Nanobody replacements against a bleomycin resistance protein

The target is the bleomycin resistance protein from Alphaproteobacteria: MLNSVCPILPSRDFDATSAFYDLLSFREVARFDAEGYLILVRDNVEIHFFNHPQHDSEASEHGAFVRVEDAMDLSESFGPLNLRTEGIPRFAKAENKPWGVCELEIVDPDGNLLRMGHIVDEE

The starting nanobody, numbered sequentially rather than by an antibody scheme, is: EVQLVESGGGLVQPGGSLTLSCAASGFTDEILLMAWYRQAPGKKRELVAFILLGGTIFYMDSVKGRFTISRDNAKNSVYLQMNSLRAEDTAVYYCAAKGYDGDDDSWGQGTLVTVSS

In silico complex, binder last:
């Protein structure tokens, strides 16, 4: 039986990563300098990072889908943060996608794409 | 208003076992991390193990296979089962917790574990 999965994403600078995700109410819970590893948590969601100082944020294809209870409510909670809507990092508000998911998008400072969404029951 | 109350320390022979407990109160939101640290005389405090709200567990190398951390989220409690104790495990053990509030972890007062013949 599998239980869960935690994405392990590149970070060029753990301080910058931790500060960005702190705006999104993630908190840094562990940092292992010798291993180059960082763990951030919000609710039951863990995002792990490995140190990669040479990472190319503009060409990154790393990402994760985060299942949330209500992407519209979450998206509204990010509104007052005044995040950029273009470039890296950026935020795109929640919208219903053609494949049946309501999702918002966050691109973090390293170009990692987080899609945070819930499955839309029909209507 | 946050309080962490440890219990279960004591004197035990090498090869013996102890269970440490820590109950947290006063947190207004979820506790994201609960951990055990220890400090032996003349040494710096070191992380022994932690357990995250989502269930991820970490152990320092010297205790792997001998110590087991667990938490009960309904009781806001963390436990450390210590087996196969060695003289080197003698230390004051501290419970720590991190929530959404504040910049620093919250700490208990410590419980002494002495492993001696």
């Amino acid at each position: 039986m599998l239980n869960s999965v935690c994405p392990i994403l590149p970070s060029r600078d753990f301080d910058a990563t931790s500060a960005f995700y702190d705006l999104l109410s993630f908190r840094e819970v562990a940092r292992f300098d010798a291993e180059g590893y960082l763990i951030l948590v919000r609710d039951n969601v863990e995002i792990h990072f490995f140190n990669h100082p040479q990472h190319d944020s503009e060409a990154s294809e790393h990402g994760a889908f985060v299942r949330v209870e209500d992407a519209m409510d979450l998206s509204e909670s990010f509104g007052p943060l005044n995040l950029r809507t273009e470039g890296i990092p950026r935020f795109a508000k929640a919208e219903n996608k053609p494949w049946g998911v309501c999702e918002l998008e966050i691109v973090d400072p390293d170009g990692n794409l987080l899609r945070m969404g819930h499955i839309v029951d029909e209507e | 208003e946050v309080q962490l109350v440890e219990s279960g320390g004591g004197l035990v022979q090498p090869g013996g076992s102890l269970t440490l407990s820590c109950a947290a109160s006063g947190f207004t939101d979820e506790i994201l991390l609960m951990a055990w640290y220890r400090q032996a005389p003349g040494k710096k405090r070191e992380l022994v193990a932690f357990i995250l709200l989502g269930g991820t567990i970490f152990y320092m190398d010297s205790v792997k296979g001998r110590f087991t951390i667990s938490r009960d989220n309904a009781k806001n409690s963390v436990y450390l089962q210590m087996n196969s104790l060695r003289a080197e495990d003698t230390a004051v053990y501290y419970c720590a917790a991190k929530g959404y509030d504040g910049d620093d972890d919250s700490w208990g007062q410590g419980t002494l574990v002495t492993v001696s013949s």

All structures and binding outcomes described here are computed predictions, not laboratory measurements.

1. What does p.Phe58Tyr, in the binder's CDR2, do to predicted binding? Result: The replacement is predicted to be harmless but no help, and the starting design remains the parent sequence. Either ring rests against target Phe32. The added hydroxyl makes no new contact, which suggests that the ring is the useful part.

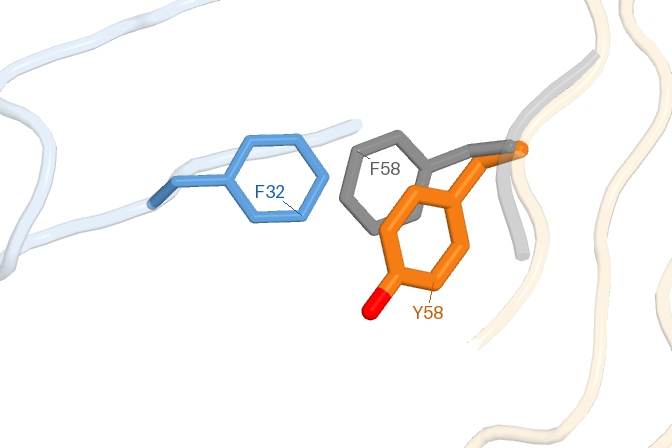
Close-up of p.Phe58Tyr with target Phe32, showing the old side chain in gray, the new one in orange and the target in blue. Only one of the repeated predictions is pictured each time, with dashes for its possible hydrogen bonds; some don't hold up in repeat predictions, and the text doesn't count them.

2. How does the CDR2 pair p.Leu53Asn/p.Phe58Leu fare? Result: The variant is a far poorer predicted binder and is dropped. In the parent sequence, Leu53 lies against target Asp43 and Phe58 against target Phe32, but the variant cannot be placed reliably. Losing a hydrophobic side chain at 53, a ring at 58, or both may be responsible.

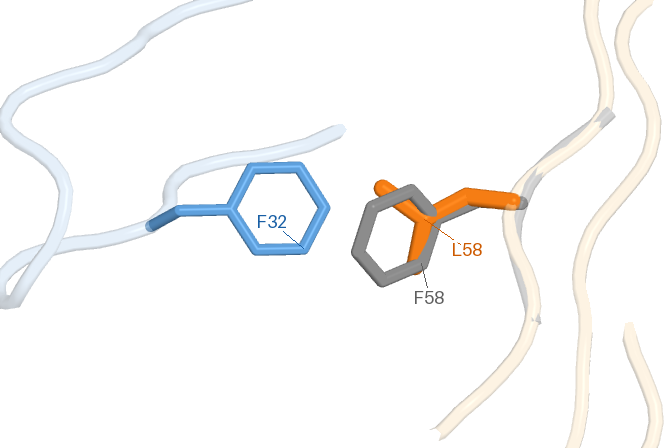
The p.Phe58Leu replacement with target Phe32, overlaid on the parent sequence's pose.

3. Is p.Glu30Tyr/p.Lys98Tyr, spanning CDR1 and CDR3, expected to help or hurt? Result: It is expected to hurt badly, so the parent sequence stays. Binder Glu30 sits near the like charge of target Asp43, while binder Lys98 grazes target Arg27 and Glu28. The variant has no dependable pose. Any relief of charge repulsion may be outweighed by the bulky rings or the lost positive charge.

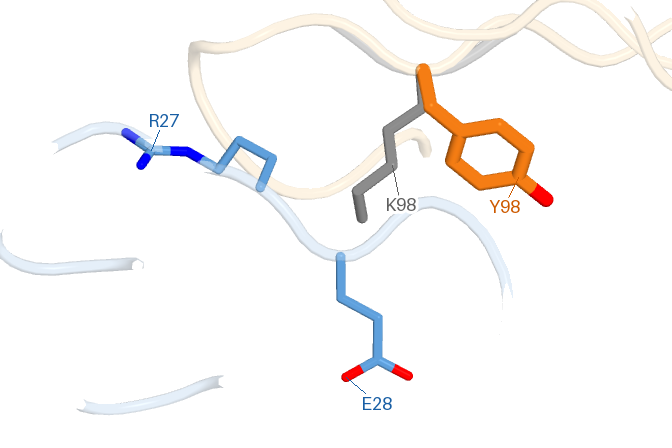
The p.Lys98Tyr replacement with target Arg27 and Glu28, overlaid on the parent sequence's pose.

4. What happens when p.Gly54Gln adds a side chain to CDR2? Result: The variant scores far below the parent sequence and is set aside. Binder Gly54 lightly touches target Asn44 and Glu46, and with glutamine the binding geometry becomes uncertain. Glycine takes little room and allows unusual backbone angles, and the loop may depend on either property.

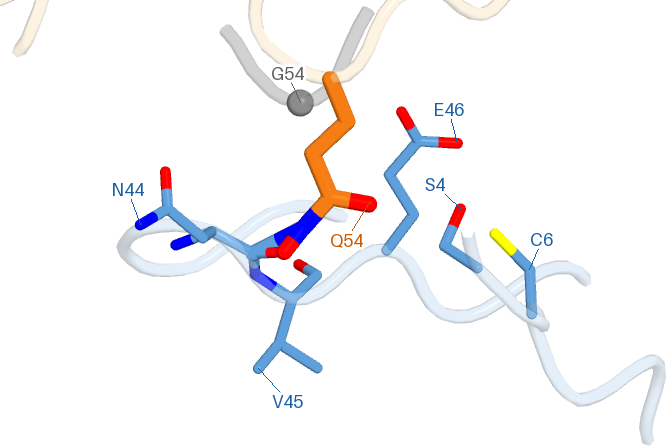
The p.Gly54Gln replacement with target Ser4, Cys6, Asn44, Val45 and Glu46.

5. What follows from p.Tyr100Gln in CDR3? Result: The variant is a better predicted binder and becomes the parent sequence. Binder Tyr100 leans on target Arg27 and hydrogen-bonds to both the side chain and backbone of target Asp43. Gln100 keeps the bond to that backbone, adds one to the backbone of target Ser25, and uses its own backbone to bond with target Arg27. A slim, flexible amide seems to suit these polar groups better than a ring does.

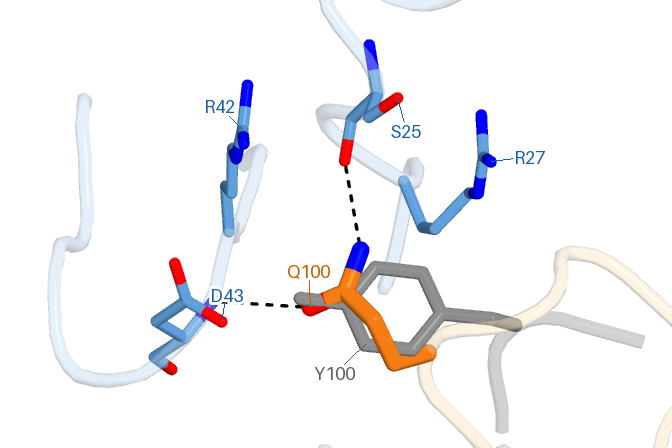
The p.Tyr100Gln replacement with target Ser25, Arg27, Arg42 and Asp43.

6. How does p.Leu52Tyr/p.Gly54Leu, within CDR2, compare with the parent sequence? Result: It scores far lower and is discarded. Binder Leu52 nestles against target Val29 and Glu46, with binder Gly54 skimming target Asn44 and Glu46. No trustworthy pose emerges once both are enlarged. Crowding would be consistent with round 4, although this pair does not separate the two effects.

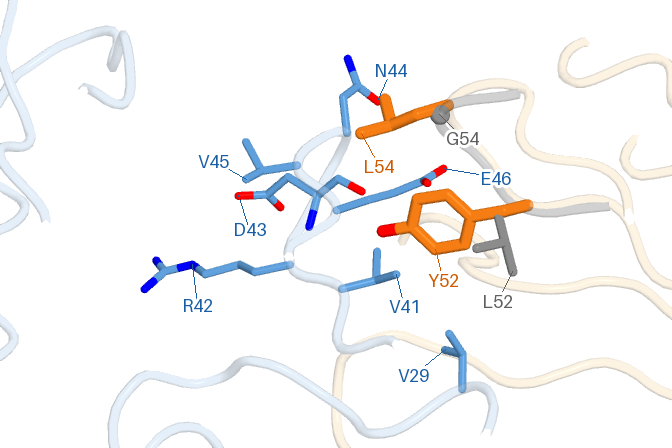
The p.Leu52Tyr/p.Gly54Leu pair with target Val29 and Val41 through Glu46, overlaid on the parent sequence's pose.

7. What is the effect of p.Phe58Leu/p.Gly102Tyr, in CDR2 and CDR3? Result: The pair is predicted to be harmful and is not kept. Binder Leu58 still meets target Phe32, and binder Leu53 gains contact with target Asn44. However, Tyr102 finds no steady partner, whereas Gly102 brushes target Arg27. Leucine may be a weaker match for the target's ring, but the cost could also come from position 102.

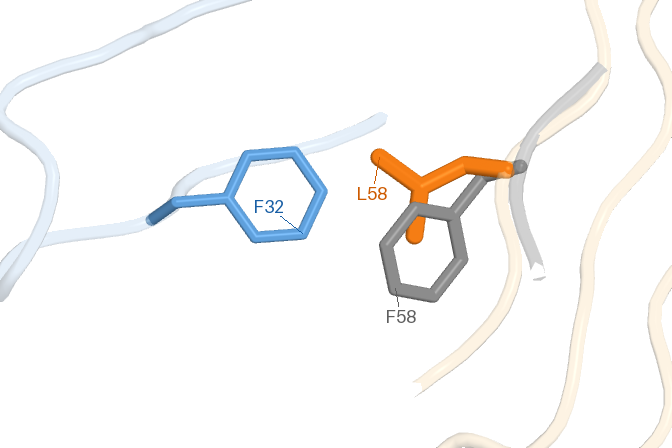
The p.Phe58Leu replacement beside target Phe32.

8. Where does p.Gly54Arg/p.Phe58Trp, in CDR2, leave the design? Result: It is a much poorer predicted binder, and the parent sequence stands. Binder Gly54 borders target Asn44 and Glu46, and binder Phe58 meets target Phe32, but their larger successors cannot be positioned with confidence. Glycine loss is again a plausible cause, so tryptophan at 58 cannot be judged separately.

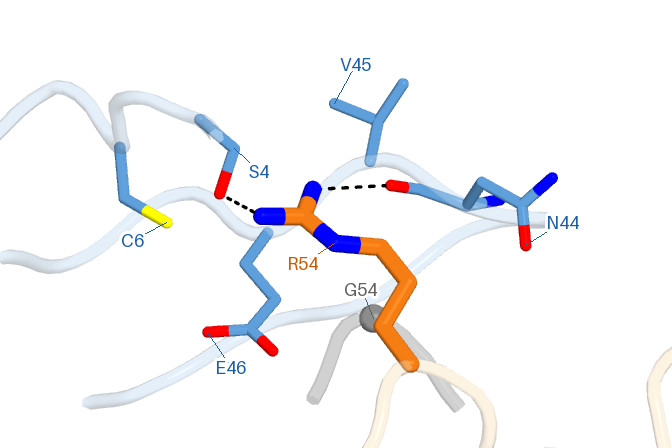
The p.Gly54Arg replacement with target Ser4, Cys6, Asn44, Val45 and Glu46.

9. What does p.Glu30Pro/p.Gln100Asp do in CDR1 and CDR3? Result: It is expected to hurt greatly and is dropped. Binder Glu30 has no stable contact in this parent sequence, while Gln100 bonds to target Ser25, Arg27 and Asp43. The variant's contacts are unresolved. Aspartate is shorter than glutamine and would bring a negative charge toward target Asp43, while proline could distort CDR1.

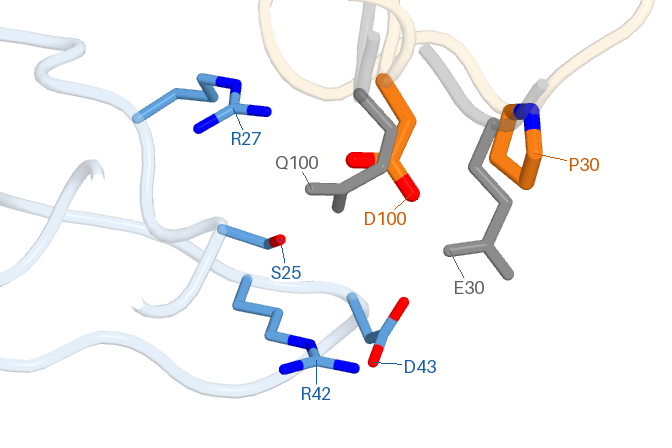
The p.Glu30Pro/p.Gln100Asp pair with target Ser25, Arg27, Arg42 and Asp43.

10. How does the design respond to p.Leu53Tyr/p.Thr56Tyr in CDR2? Result: The variant scores well below the parent sequence, which is retained. Binder Leu53 touches target Asp43 and Asn44 only lightly, and binder Thr56 hydrogen-bonds to target Glu46. With the tyrosines, no convincing arrangement appears. The rings may be too large, and tyrosine holds its hydroxyl much farther from the backbone than threonine does.

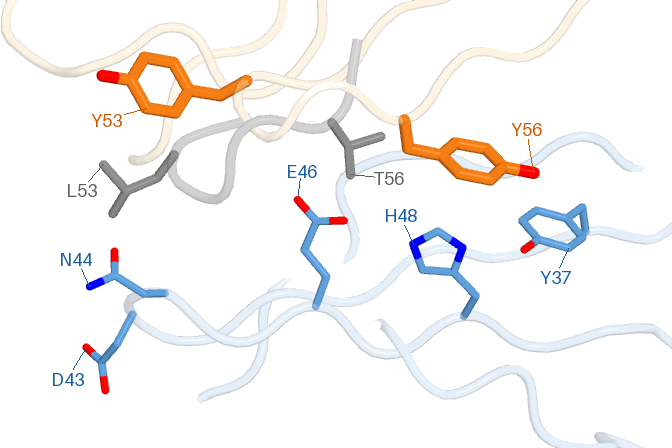
The p.Leu53Tyr/p.Thr56Tyr pair with target Tyr37, Asp43, Asn44, Glu46 and His48.

11. Is the CDR3 pair p.Lys98Met/p.Gln100Trp expected to help or hurt? Result: It is predicted to be very harmful and is not carried forward. Binder Lys98 skirts target Arg27, Glu28 and Val29, and Gln100 bonds to target Ser25, Arg27 and Asp43. The variant lacks a reliable pose. Removing lysine's charge or exchanging the amide for a large ring could each contribute.

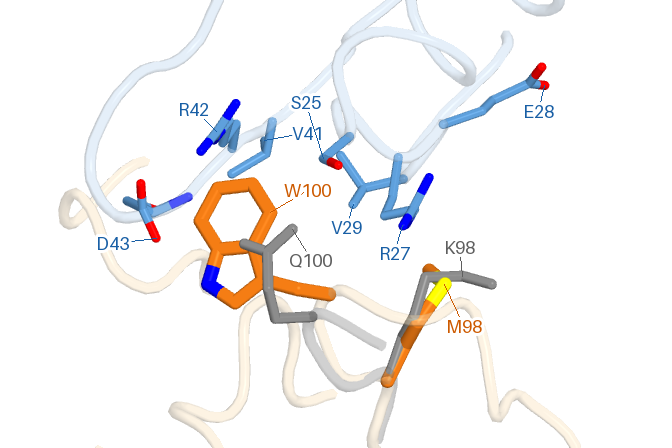
The p.Lys98Met/p.Gln100Trp pair with target residues including Ser25, Arg27, Glu28 and Asp43, overlaid on the parent sequence's pose.

12. What comes of p.Leu32Trp/p.Thr56Ser, in CDR1 and CDR2? Result: A far poorer predicted binder emerges, leaving the parent sequence unchanged. Binder Leu32 fits against target Arg27 and Val41, and binder Thr56 bonds to target Glu46. The variant's placement is uncertain. Because serine keeps a hydroxyl, tryptophan's bulk is the likelier cause, though neither replacement is tested alone.

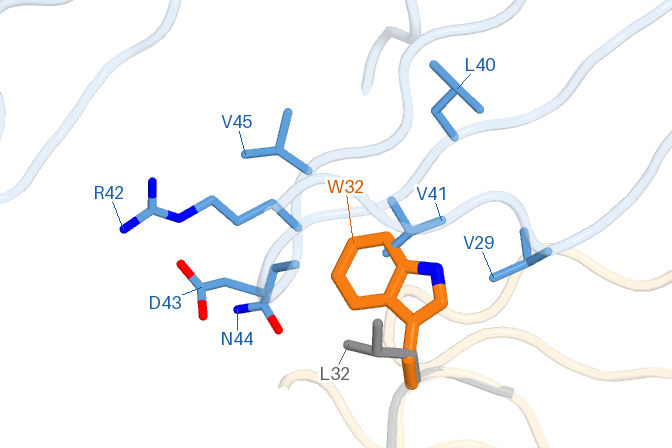
The p.Leu32Trp replacement with target Val29 and Leu40 through Val45, overlaid on the parent sequence's pose.

13. How does p.Gly55Arg, in CDR2, affect the prediction? Result: The replacement is expected to hurt severely and is discarded. Binder Gly55 has no lasting contact with the target, and the arginine variant cannot be placed with confidence. Contacts do not explain this outcome, although the loop may need glycine to hold its shape.

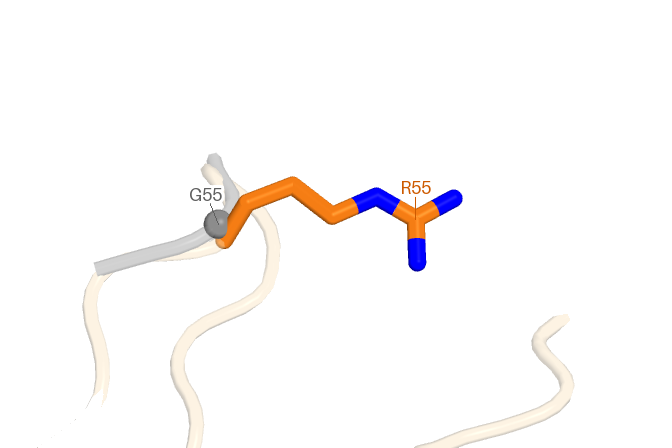
The p.Gly55Arg replacement, with no target residue near enough to draw.

14. What does the CDR2 replacement p.Leu52Tyr do on its own? Result: It scores far below the parent sequence and is not kept. Binder Leu52 sits against target Val29 and Glu46, whereas tyrosine yields no dependable pose. This part of round 6 is therefore enough for a large predicted loss, probably because a long, rigid ring fits poorly in leucine's space.

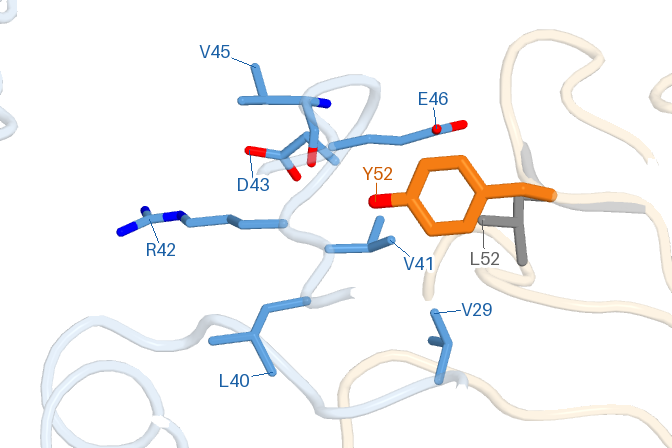
The p.Leu52Tyr replacement with target residues including Val29, Val41 and Glu46, overlaid on the parent sequence's pose.

15. How does p.Leu53Ile/p.Phe58Tyr, within CDR2, fare? Result: The pair is predicted to be helpful, and both replacements enter the parent sequence. Binder Ile53 keeps leucine's light touch on target Asp43 and Asn44 and just reaches target Val41. Binder Tyr58 preserves the packing against target Phe32. The neutral outcome of round 1 hints that isoleucine's different branching matters, but that round uses another parent sequence, so the credit remains uncertain.

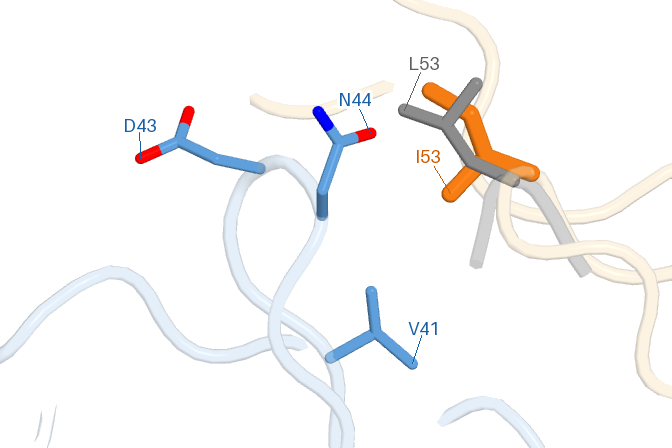
The p.Leu53Ile replacement with target Val41, Asp43 and Asn44.

16. What follows from p.Gln100Tyr/p.Gly102Asp in CDR3? Result: The variant is a much poorer predicted binder, so the parent sequence stays. Binder Tyr100 bonds to target Asp43 but lacks glutamine's bonds to target Ser25 and Arg27, as well as the packing glutamine now makes against target Arg42. Binder Asp102, like glycine, only grazes target Arg27. That arginine gains a hydrogen bond with the backbone of binder Gly99 and a salt bridge with binder Asp105, while binder Leu32 loses its packing against target Val41. The gains apparently fail to offset the losses, in keeping with the preference for glutamine in round 5.

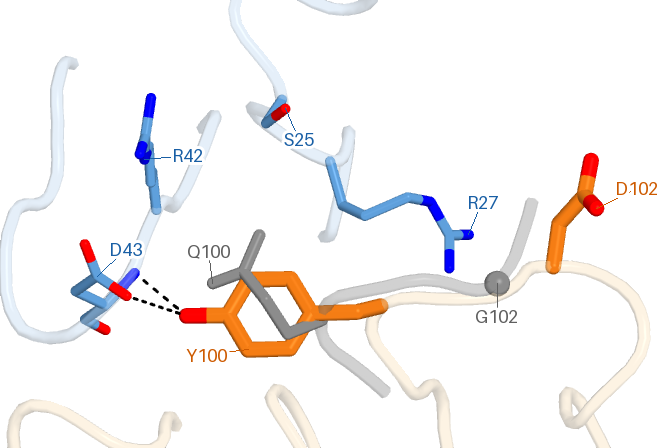
The p.Gln100Tyr/p.Gly102Asp pair with target Ser25, Arg27, Arg42 and Asp43.

17. What is the effect of p.Leu33Met/p.Asp103Ser, in CDR1 and CDR3? Result: The variant scores above the parent sequence and takes its place. Binder Met33 rests on target Val29 just as leucine does, and neither residue at binder position 103 has a steady target contact. The contacts leave the gain unexplained. Flexible methionine may fit more closely, or removing a negative charge may suit this acidic target.

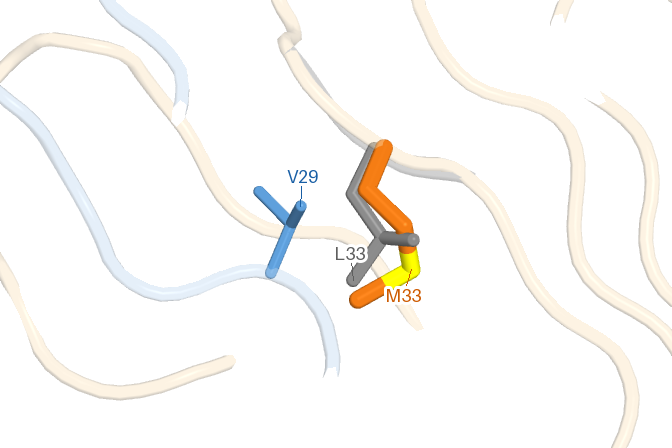
The p.Leu33Met replacement beside target Val29.

The best design overall comes from round 17: EVQLVESGGGLVQPGGSLTLSCAASGFTDEILMMAWYRQAPGKKRELVAFILIGGTIYYMDSVKGRFTISRDNAKNSVYLQMNSLRAEDTAVYYCAAKGQDGSDDSWGQGTLVTVSS

It carries p.Leu33Met/p.Leu53Ile/p.Phe58Tyr/p.Tyr100Gln/p.Asp103Ser and is a far better predicted binder than the starting nanobody, with moderate confidence in its modelled interface.

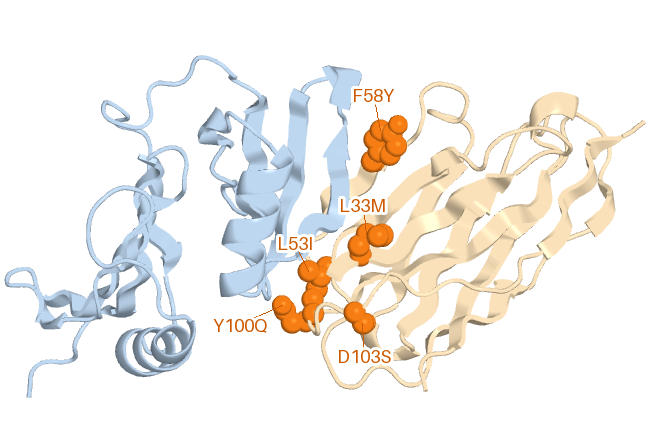
The whole final complex, with the target in pale blue, the binder in pale orange and side chains that differ from the start as orange spheres.

The predictions favor a binder that covers the target's strands with hydrophobic side chains of matching size. Binder Leu32 lies on target Arg27 and Val41, Met33 on target Val29, and Leu52 on target Val29 and Glu46. Rings suit the area around target Phe32, which meets binder Tyr58 and Phe50, the latter also covering target Ala30. At the edge, binder Ile53 makes only light contact.

For polar contacts, the predictions favor glutamine at binder position 100, the only replacement shown to help on its own. It bonds to target Arg27 and to the backbone of target loop residues Ser25 and Asp43, and it lies against target Arg42. The best design also keeps the short hydroxyl side chain of Thr56 for target Glu46, and Lys98 against target Glu28.

The predictions argue against replacing binder Gly54 or Gly55 and against tyrosine at 52. Large rings at binder positions 30, 32, 53, 56, 98 and 102, asparagine at 53, leucine at 58, and aspartate or tryptophan at 100 also look unfavorable, though that evidence comes only from paired replacements. Overall, the favored binder keeps its CDR2 glycines, avoids extra bulk where it already fits closely, and offers a neutral amide to the target's loop backbone.